Designing a minibinder for a halobacterial dehydrogenase domain

The target is a D-isomer specific 2-hydroxyacid dehydrogenase NAD-binding domain-containing protein from Halobacteria, possibly just one domain of it: MRRSGSWERFTGGELAGKTLGIVGLGEIGRRTATFADVIGMDVLGTKRDTDVEIPGVDRIHPPDELESVLVESDYLLVACPLTEETRGLIGRIELGVLPDQAVLLNVARGEVVEQDALVSALQWGVIRGAALDVFAQEPLPTDSPLWDLSNVLLTPHNAGASPQLPDRTAEIFADNYELYAAGDLDALRNRVL

The starting binder has 63 residues: MSKIFFDLLLILVYLIRGFKEGERPDLEEVLEEIDKRYAGFDPEEVELLKRFVKIFYKIWFPN

Co-folded model of the target and the binder:
Amino acid sequence: MRRSGSWERFTGGELAGKTLGIVGLGEIGRRTATFADVIGMDVLGTKRDTDVEIPGVDRIHPPDELESVLVESDYLLVACPLTEETRGLIGRIELGVLPDQAVLLNVARGEVVEQDALVSALQWGVIRGAALDVFAQEPLPTDSPLWDLSNVLLTPHNAGASPQLPDRTAEIFADNYELYAAGDLDALRNRVL
Amino acid sequence: MSKIFFDLLLILVYLIRGFKEGERPDLEEVLEEIDKRYAGFDPEEVELLKRFVKIFYKIWFPN
């Protein structure tokens, strides 16, 4: 009896068997790796000390081998701190190394990803999409192209005047529910109201 | 992309933010909001979404 088929039906084929690349294997990166492993993903990550074993991570690369992680990543999680070495770490070149079906998730700091390069990559289909919790300027300016991209999911954190987390759950679901129920998946976006 | 997948991504990012801010979301409240917001959707898809959220929550907020 095949047990992997249950996870494939659960995710609709979006996650099981796919590769998650993690930039930064700190607390957030490791917990995400555990989750990814449980749901049947392969996990790669970067860390300065590659002589460690981290549960749920199949291979660890040093930072100067970042492209080896990027090239295999169906999903890329940016979870490293912002330093002089990580400022602009994911720019035009790095986005071009990602597979064109890749989805980028940034939960670290906005400045780790060159935002103009990210906007261009999303506009031209260099990558499939992004889920962003952080931005180069917060709150996200109302004239940012990110508001208008149908392949970008934005969290309410970008408003700068965040409500308490329990109150924001209903807001997130309501906004995406209306777009989803109307069948307007290409127009999905998140705004803080 | 499947209907449920977009909402899963938002929920995951939401829970990660709670962890970052030192706040523990109320799991039962999240599950109740899912039931409210997705009333009328395929019950099997809603239950799968809720199972996914429970797994994620347990990993990020162990007791």

The target site spans helix residues such as I28, R31, F35 and I39, strand residues such as Y75, L105 and L153, and loop residues such as E14, D133 and F173. All structures and binding outcomes here are computed predictions, and none comes from an experiment. Each variant is made from the current lead, the best design so far, and compared with it.

1. What does F6→L/I11→R/F52→W do? Binder positions 6 and 11 lie in helix 1, and 52 in helix 3. The starting design has no reliable placement on the target, so their contacts are unknown. Prediction: the modelled interaction gets weaker. The variant also lacks a dependable pose, leaving no contacts to explain the loss.

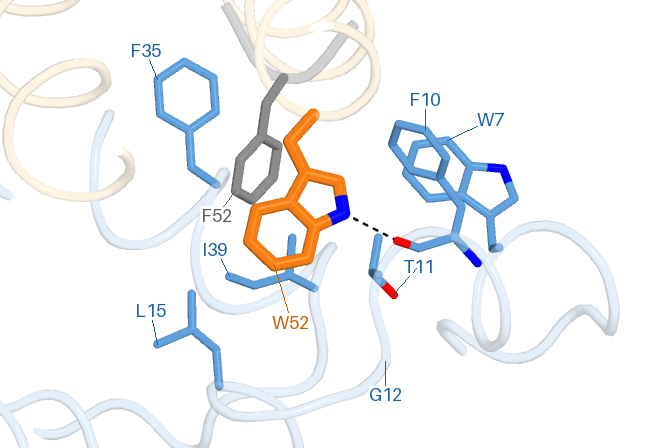
F52→W near target W7, F10, L15 and F35, with the old side chain gray, the new one orange and target residues blue. Here and below, any dashes link polar atoms that lie close in one sampled model; a bond that most other predictions lack is treated as absent in the text.

2. How does I16→V/E23→L/F52→K fare? The edits fall in helix 1, a loop and helix 3, again without known contacts. Prediction: a weaker modelled interaction. The placement stays uncertain, and no single edit can be blamed.

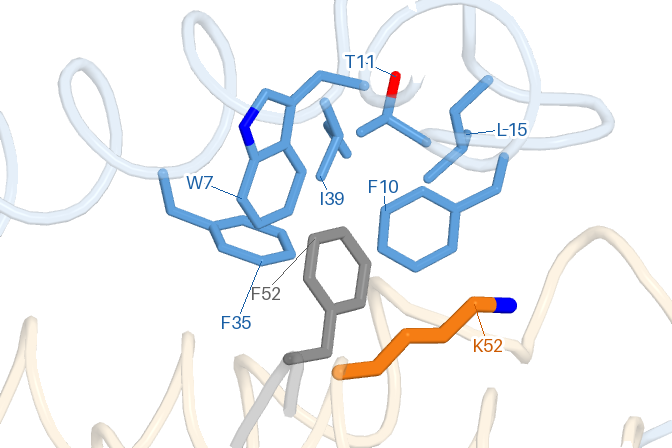
F52→K near target W7, F10, L15 and F35.

3. What follows from V13→S/K20→E? Neither of these helix 1 residues has an established partner. Prediction: the modelled interaction weakens. One edit removes a hydrophobic side chain and the other reverses a charge, but without a settled pose the cause is unclear.

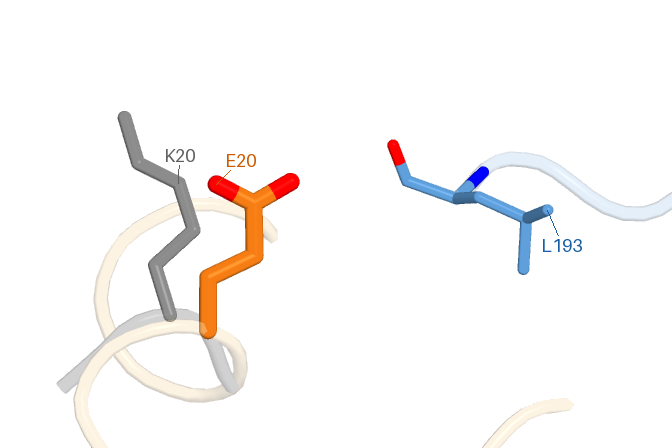
K20→E near target L193, with the old binder laid onto the new pose.

4. Does E33→D matter? Binder E33, in helix 2, has no known contact. Prediction: the modelled interaction is essentially unchanged. The shorter side chain keeps its charge and the pose remains unresolved, so the starting design is still the current lead.

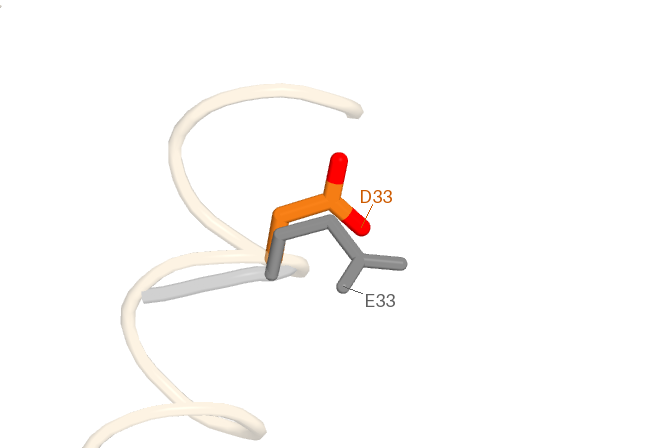
E33→D, with the old binder laid onto the new pose and no target residue near enough to draw.

5. What happens with L10→G? This strips the side chain from a helix 1 leucine whose contacts are unknown. Prediction: the modelled interaction gets much stronger, and the variant becomes the current lead. The binder now has a credible pose, with G10 just grazing target L153 and T155. Glycine usually destabilizes helices, but here it probably lets the helix approach a surface that leucine would crowd.

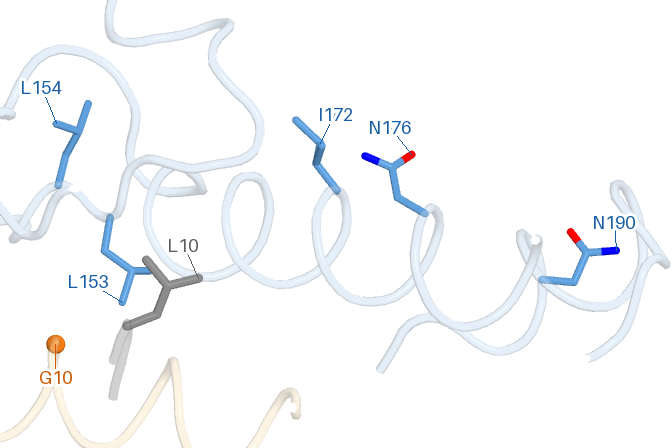
L10→G near target L153, L154 and I172.

6. What is the effect of M1→F? The binder's first residue rests against target R128. Prediction: the modelled interaction becomes much weaker. F1 finds no lasting partner and the binder shifts. Its K20 gains a salt bridge to target D133, but V13, E21 and R51 lose target L105, H157 and W7, respectively. A rigid ring may fit here less well than flexible methionine.

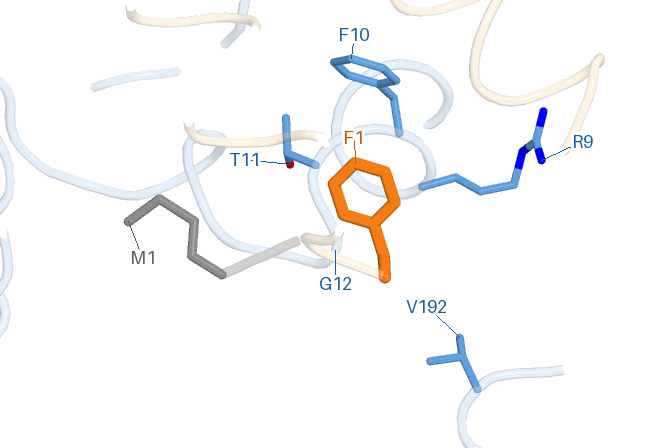
M1→F near target R9, F10 and T11, with the old binder laid onto the new pose.

7. Where does Y14→W lead? Binder Y14, in helix 1, only brushes target T155. Prediction: the modelled interaction gets weaker. W14 lies against target F173 and Y177, while binder E21 loses its hydrogen bond to target H157. The new aromatic packing apparently fails to offset that disturbance.

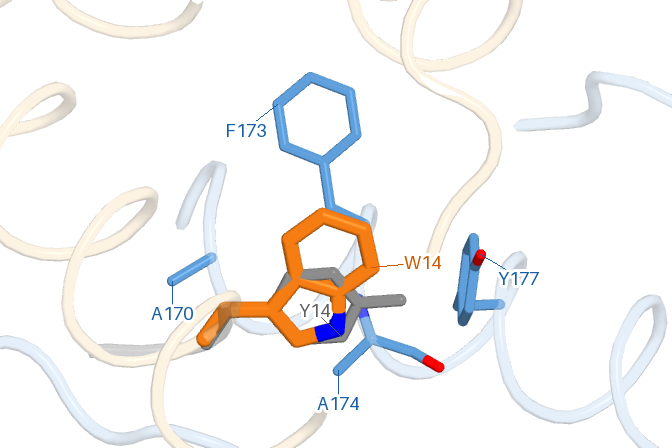
Y14→W near target F173 and Y177, with the old binder laid onto the new pose.

8. What comes of F5→Y/R37→I? Binder F5, in helix 1, sits against target E14, L15 and Y75, while R37, in helix 2, has no steady partner. Prediction: a much weaker modelled interaction. Y5 keeps those neighbours and adds a hydrogen bond to Y75. The pose shifts, binder K20 pairs with target D133, and binder W60 loses its backbone hydrogen bond to target R31. I37 makes no lasting contact, and the contacts do not readily explain so large a drop.

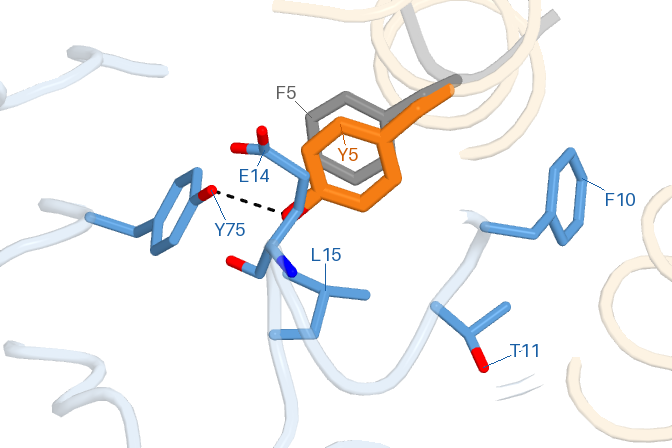
F5→Y near target E14, L15 and Y75.

9. And F5→Y by itself? This adds just a hydroxyl to the ring lying against target E14, L15 and Y75. Prediction: the modelled interaction weakens, though less than with R37→I included. In a shifted pose, Y5 lies by target T11, G12 and E14, hydrogen bonding to the backbone of T11 and G12. Binder R17 and K20 gain polar contacts, but V13, E21 and W60 lose their links to target L105, H157 and R31. The hydroxyl may favor a poorer placement, and the comparison suggests that R37→I carries a cost too.

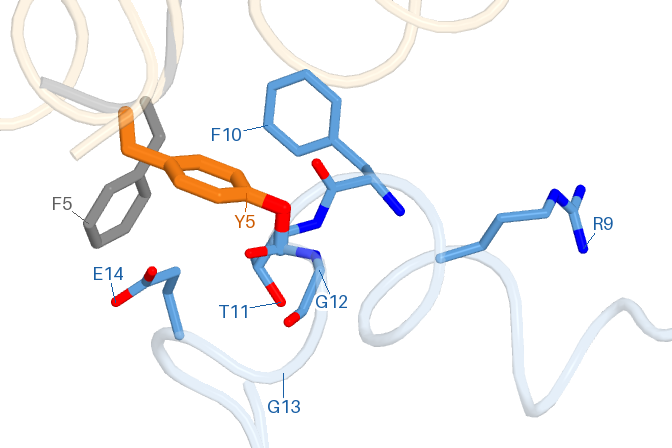
F5→Y near target T11, G12 and E14, with the old binder laid onto the new pose.

10. What about F5→Y/L9→A/L12→M? All are in helix 1. Binder F5 meets target E14, L15 and Y75; L9 skims Y75, V103, L105 and A131; and L12 leans on F35. Prediction: the modelled interaction gets much stronger, making this the current lead. The binder repositions, with A9 and M12 both against target L105 and M12 still on F35. Y5 keeps E14 and L15 and forms a backbone hydrogen bond with Y75, although binder F6, F19 and L48 each give up some packing. Since F5→Y alone is unfavorable, the gain seems to need one or both companion edits. Small alanine and flexible methionine may let the helix settle onto the hydrophobic strand surface.

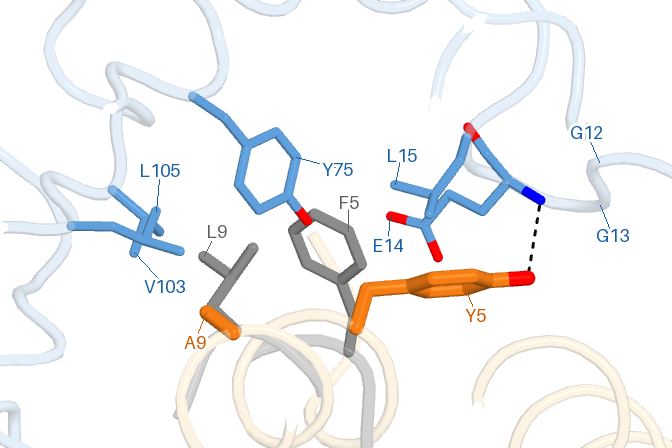
F5→Y and L9→A near target E14, L15, Y75 and L105, with the old binder laid onto the new pose.

11. What does S2→T/F19→Y bring? Binder S2, in the opening loop, hydrogen bonds to target E14, and F19, in helix 1, lies against E27 and R31. Prediction: the modelled interaction holds about level, and the current lead stays. Y19 adds hydrogen bonds to E27 and R31 and binder L8 reaches target F35, but T2 only grazes E14 and R128. Gains and losses may cancel.

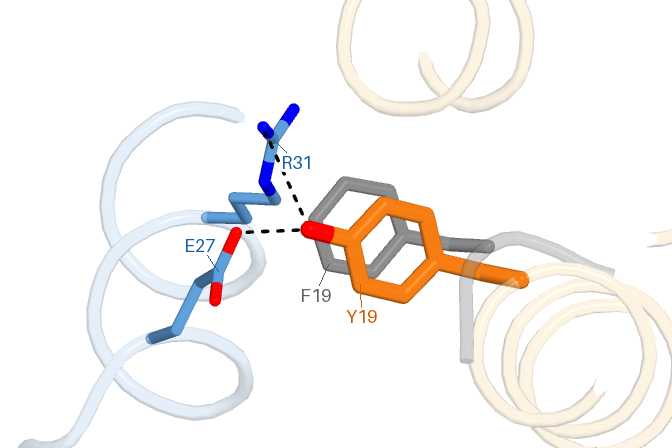
F19→Y near target E27 and R31.

12. How does D7→Q/F52→L compare? Binder D7, in helix 1, lightly touches target L153, and F52, in helix 3, contacts G12, L15, F35 and I39. Prediction: the modelled interaction gets stronger, and this variant takes over as the current lead. Q7 rests on target F173, while L52 keeps only I39. Binder F6 and L8 gain target V152 and F35, M1 moves from target Y75 and V103 to K18, and S2 keeps only its backbone bond to E14. Neutral glutamine may suit this hydrophobic surface better than aspartate, and leucine may ease crowding, but their contributions cannot be separated.

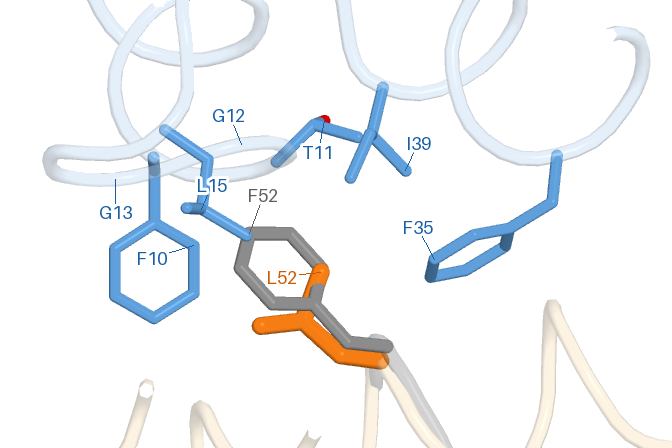
F52→L near target L15, F35 and I39.

13. What results from F6→L/W60→F? Binder F6, in helix 1, covers target V103, G129, N151, V152 and L153, and W60, in helix 3, meets I28, R31 and T32. Prediction: little change in the modelled interaction, so the edits are not kept. L6 retains N151 and L153, and F60 retains the tryptophan's partners. The pose shifts, and new packing by binder Y14, F19 and E33 may compensate for contacts lost at M1, S2 and Y5.

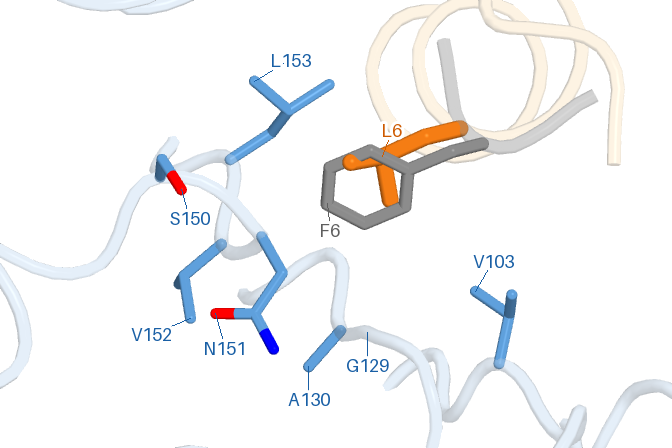
F6→L near target V103, N151, V152 and L153.

14. Does Y14→W/E29→N/G40→D make a difference? Binder Y14 now touches target P156, while E29, in helix 2, and G40, in a loop, have no steady partners. Prediction: the modelled interaction stays about the same, as does the current lead. W14 contacts target T155, N29 and D40 stay unengaged, and binder K20 loses its salt bridge to target D133. Tryptophan is unfavorable in variant 7, so its effect probably depends on the surrounding design.

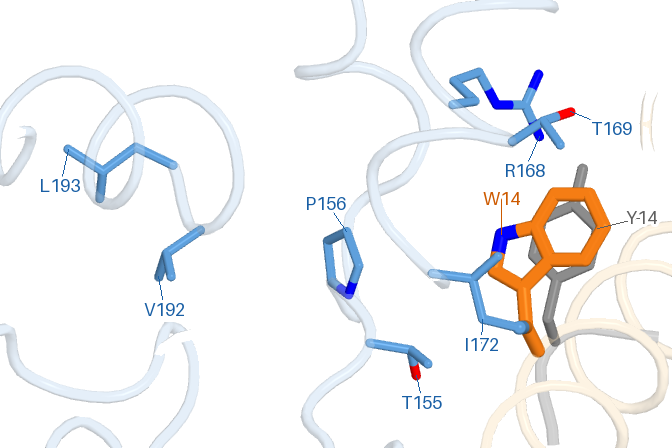
Y14→W near target T155, P156 and T169.

15. What happens with R37→V/R51→L/L52→A? Binder R37 lies against target N176, and in helix 3, R51 meets F10 and L52 meets I39. Prediction: the modelled interaction gets much weaker. V37 has no lasting partner, L51 moves to target W7 and A52 to F35. Despite some new contacts in the shifted pose, binder M1, L8 and K20 lose target K18, F35 and D133. The shorter side chains may no longer hold the binder in place, though no edit is isolated.

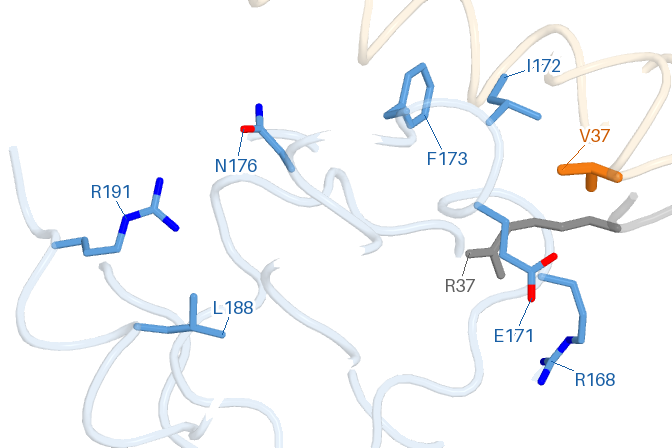
R37→V near target I172, F173 and N176.

The best design overall is variant 12, which carries F5→Y/D7→Q/L9→A/L10→G/L12→M/F52→L. Its modelled interaction is much stronger than that of the starting design, and its interface is predicted with confidence: MSKIYFQLAGIMVYLIRGFKEGERPDLEEVLEEIDKRYAGFDPEEVELLKRLVKIFYKIWFPN

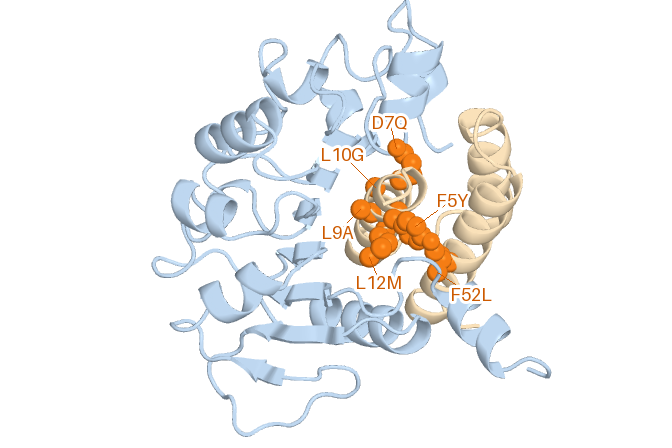
The final complex, with the target pale blue, the binder pale orange and side chains that differ from the start as orange spheres.

The predictions favor a binder whose first helix lies close against the target. Glycine at binder position 10 is the best-isolated gain. Alanine at 9 and methionine at 12, both against target L105, are favored as a set with Y5 beside target E14, L15 and Y75. Hydrophobic binder F6, V13 and I16 cover the surface around target V103, L105, V107 and L153, while uncharged Q7 and I11 meet target F173. Positively charged R17 and K20 form salt bridges with target D133.

Helix 3 supplies hydrophobic side chains, with binder L52, I55, F56 and I59 over target F35 and I39, and an aromatic ring at 60 by target I28, R31 and T32. The predictions argue against restoring leucine at binder position 10, placing phenylalanine at 1, or introducing Y5 without its companion edits. Less certainly, they disfavor branched hydrophobic residues at 37 and shortening 51 and 52 together, changes seen only in combinations. Extra hydrogen bonds or larger rings do not by themselves ensure stronger predicted binding.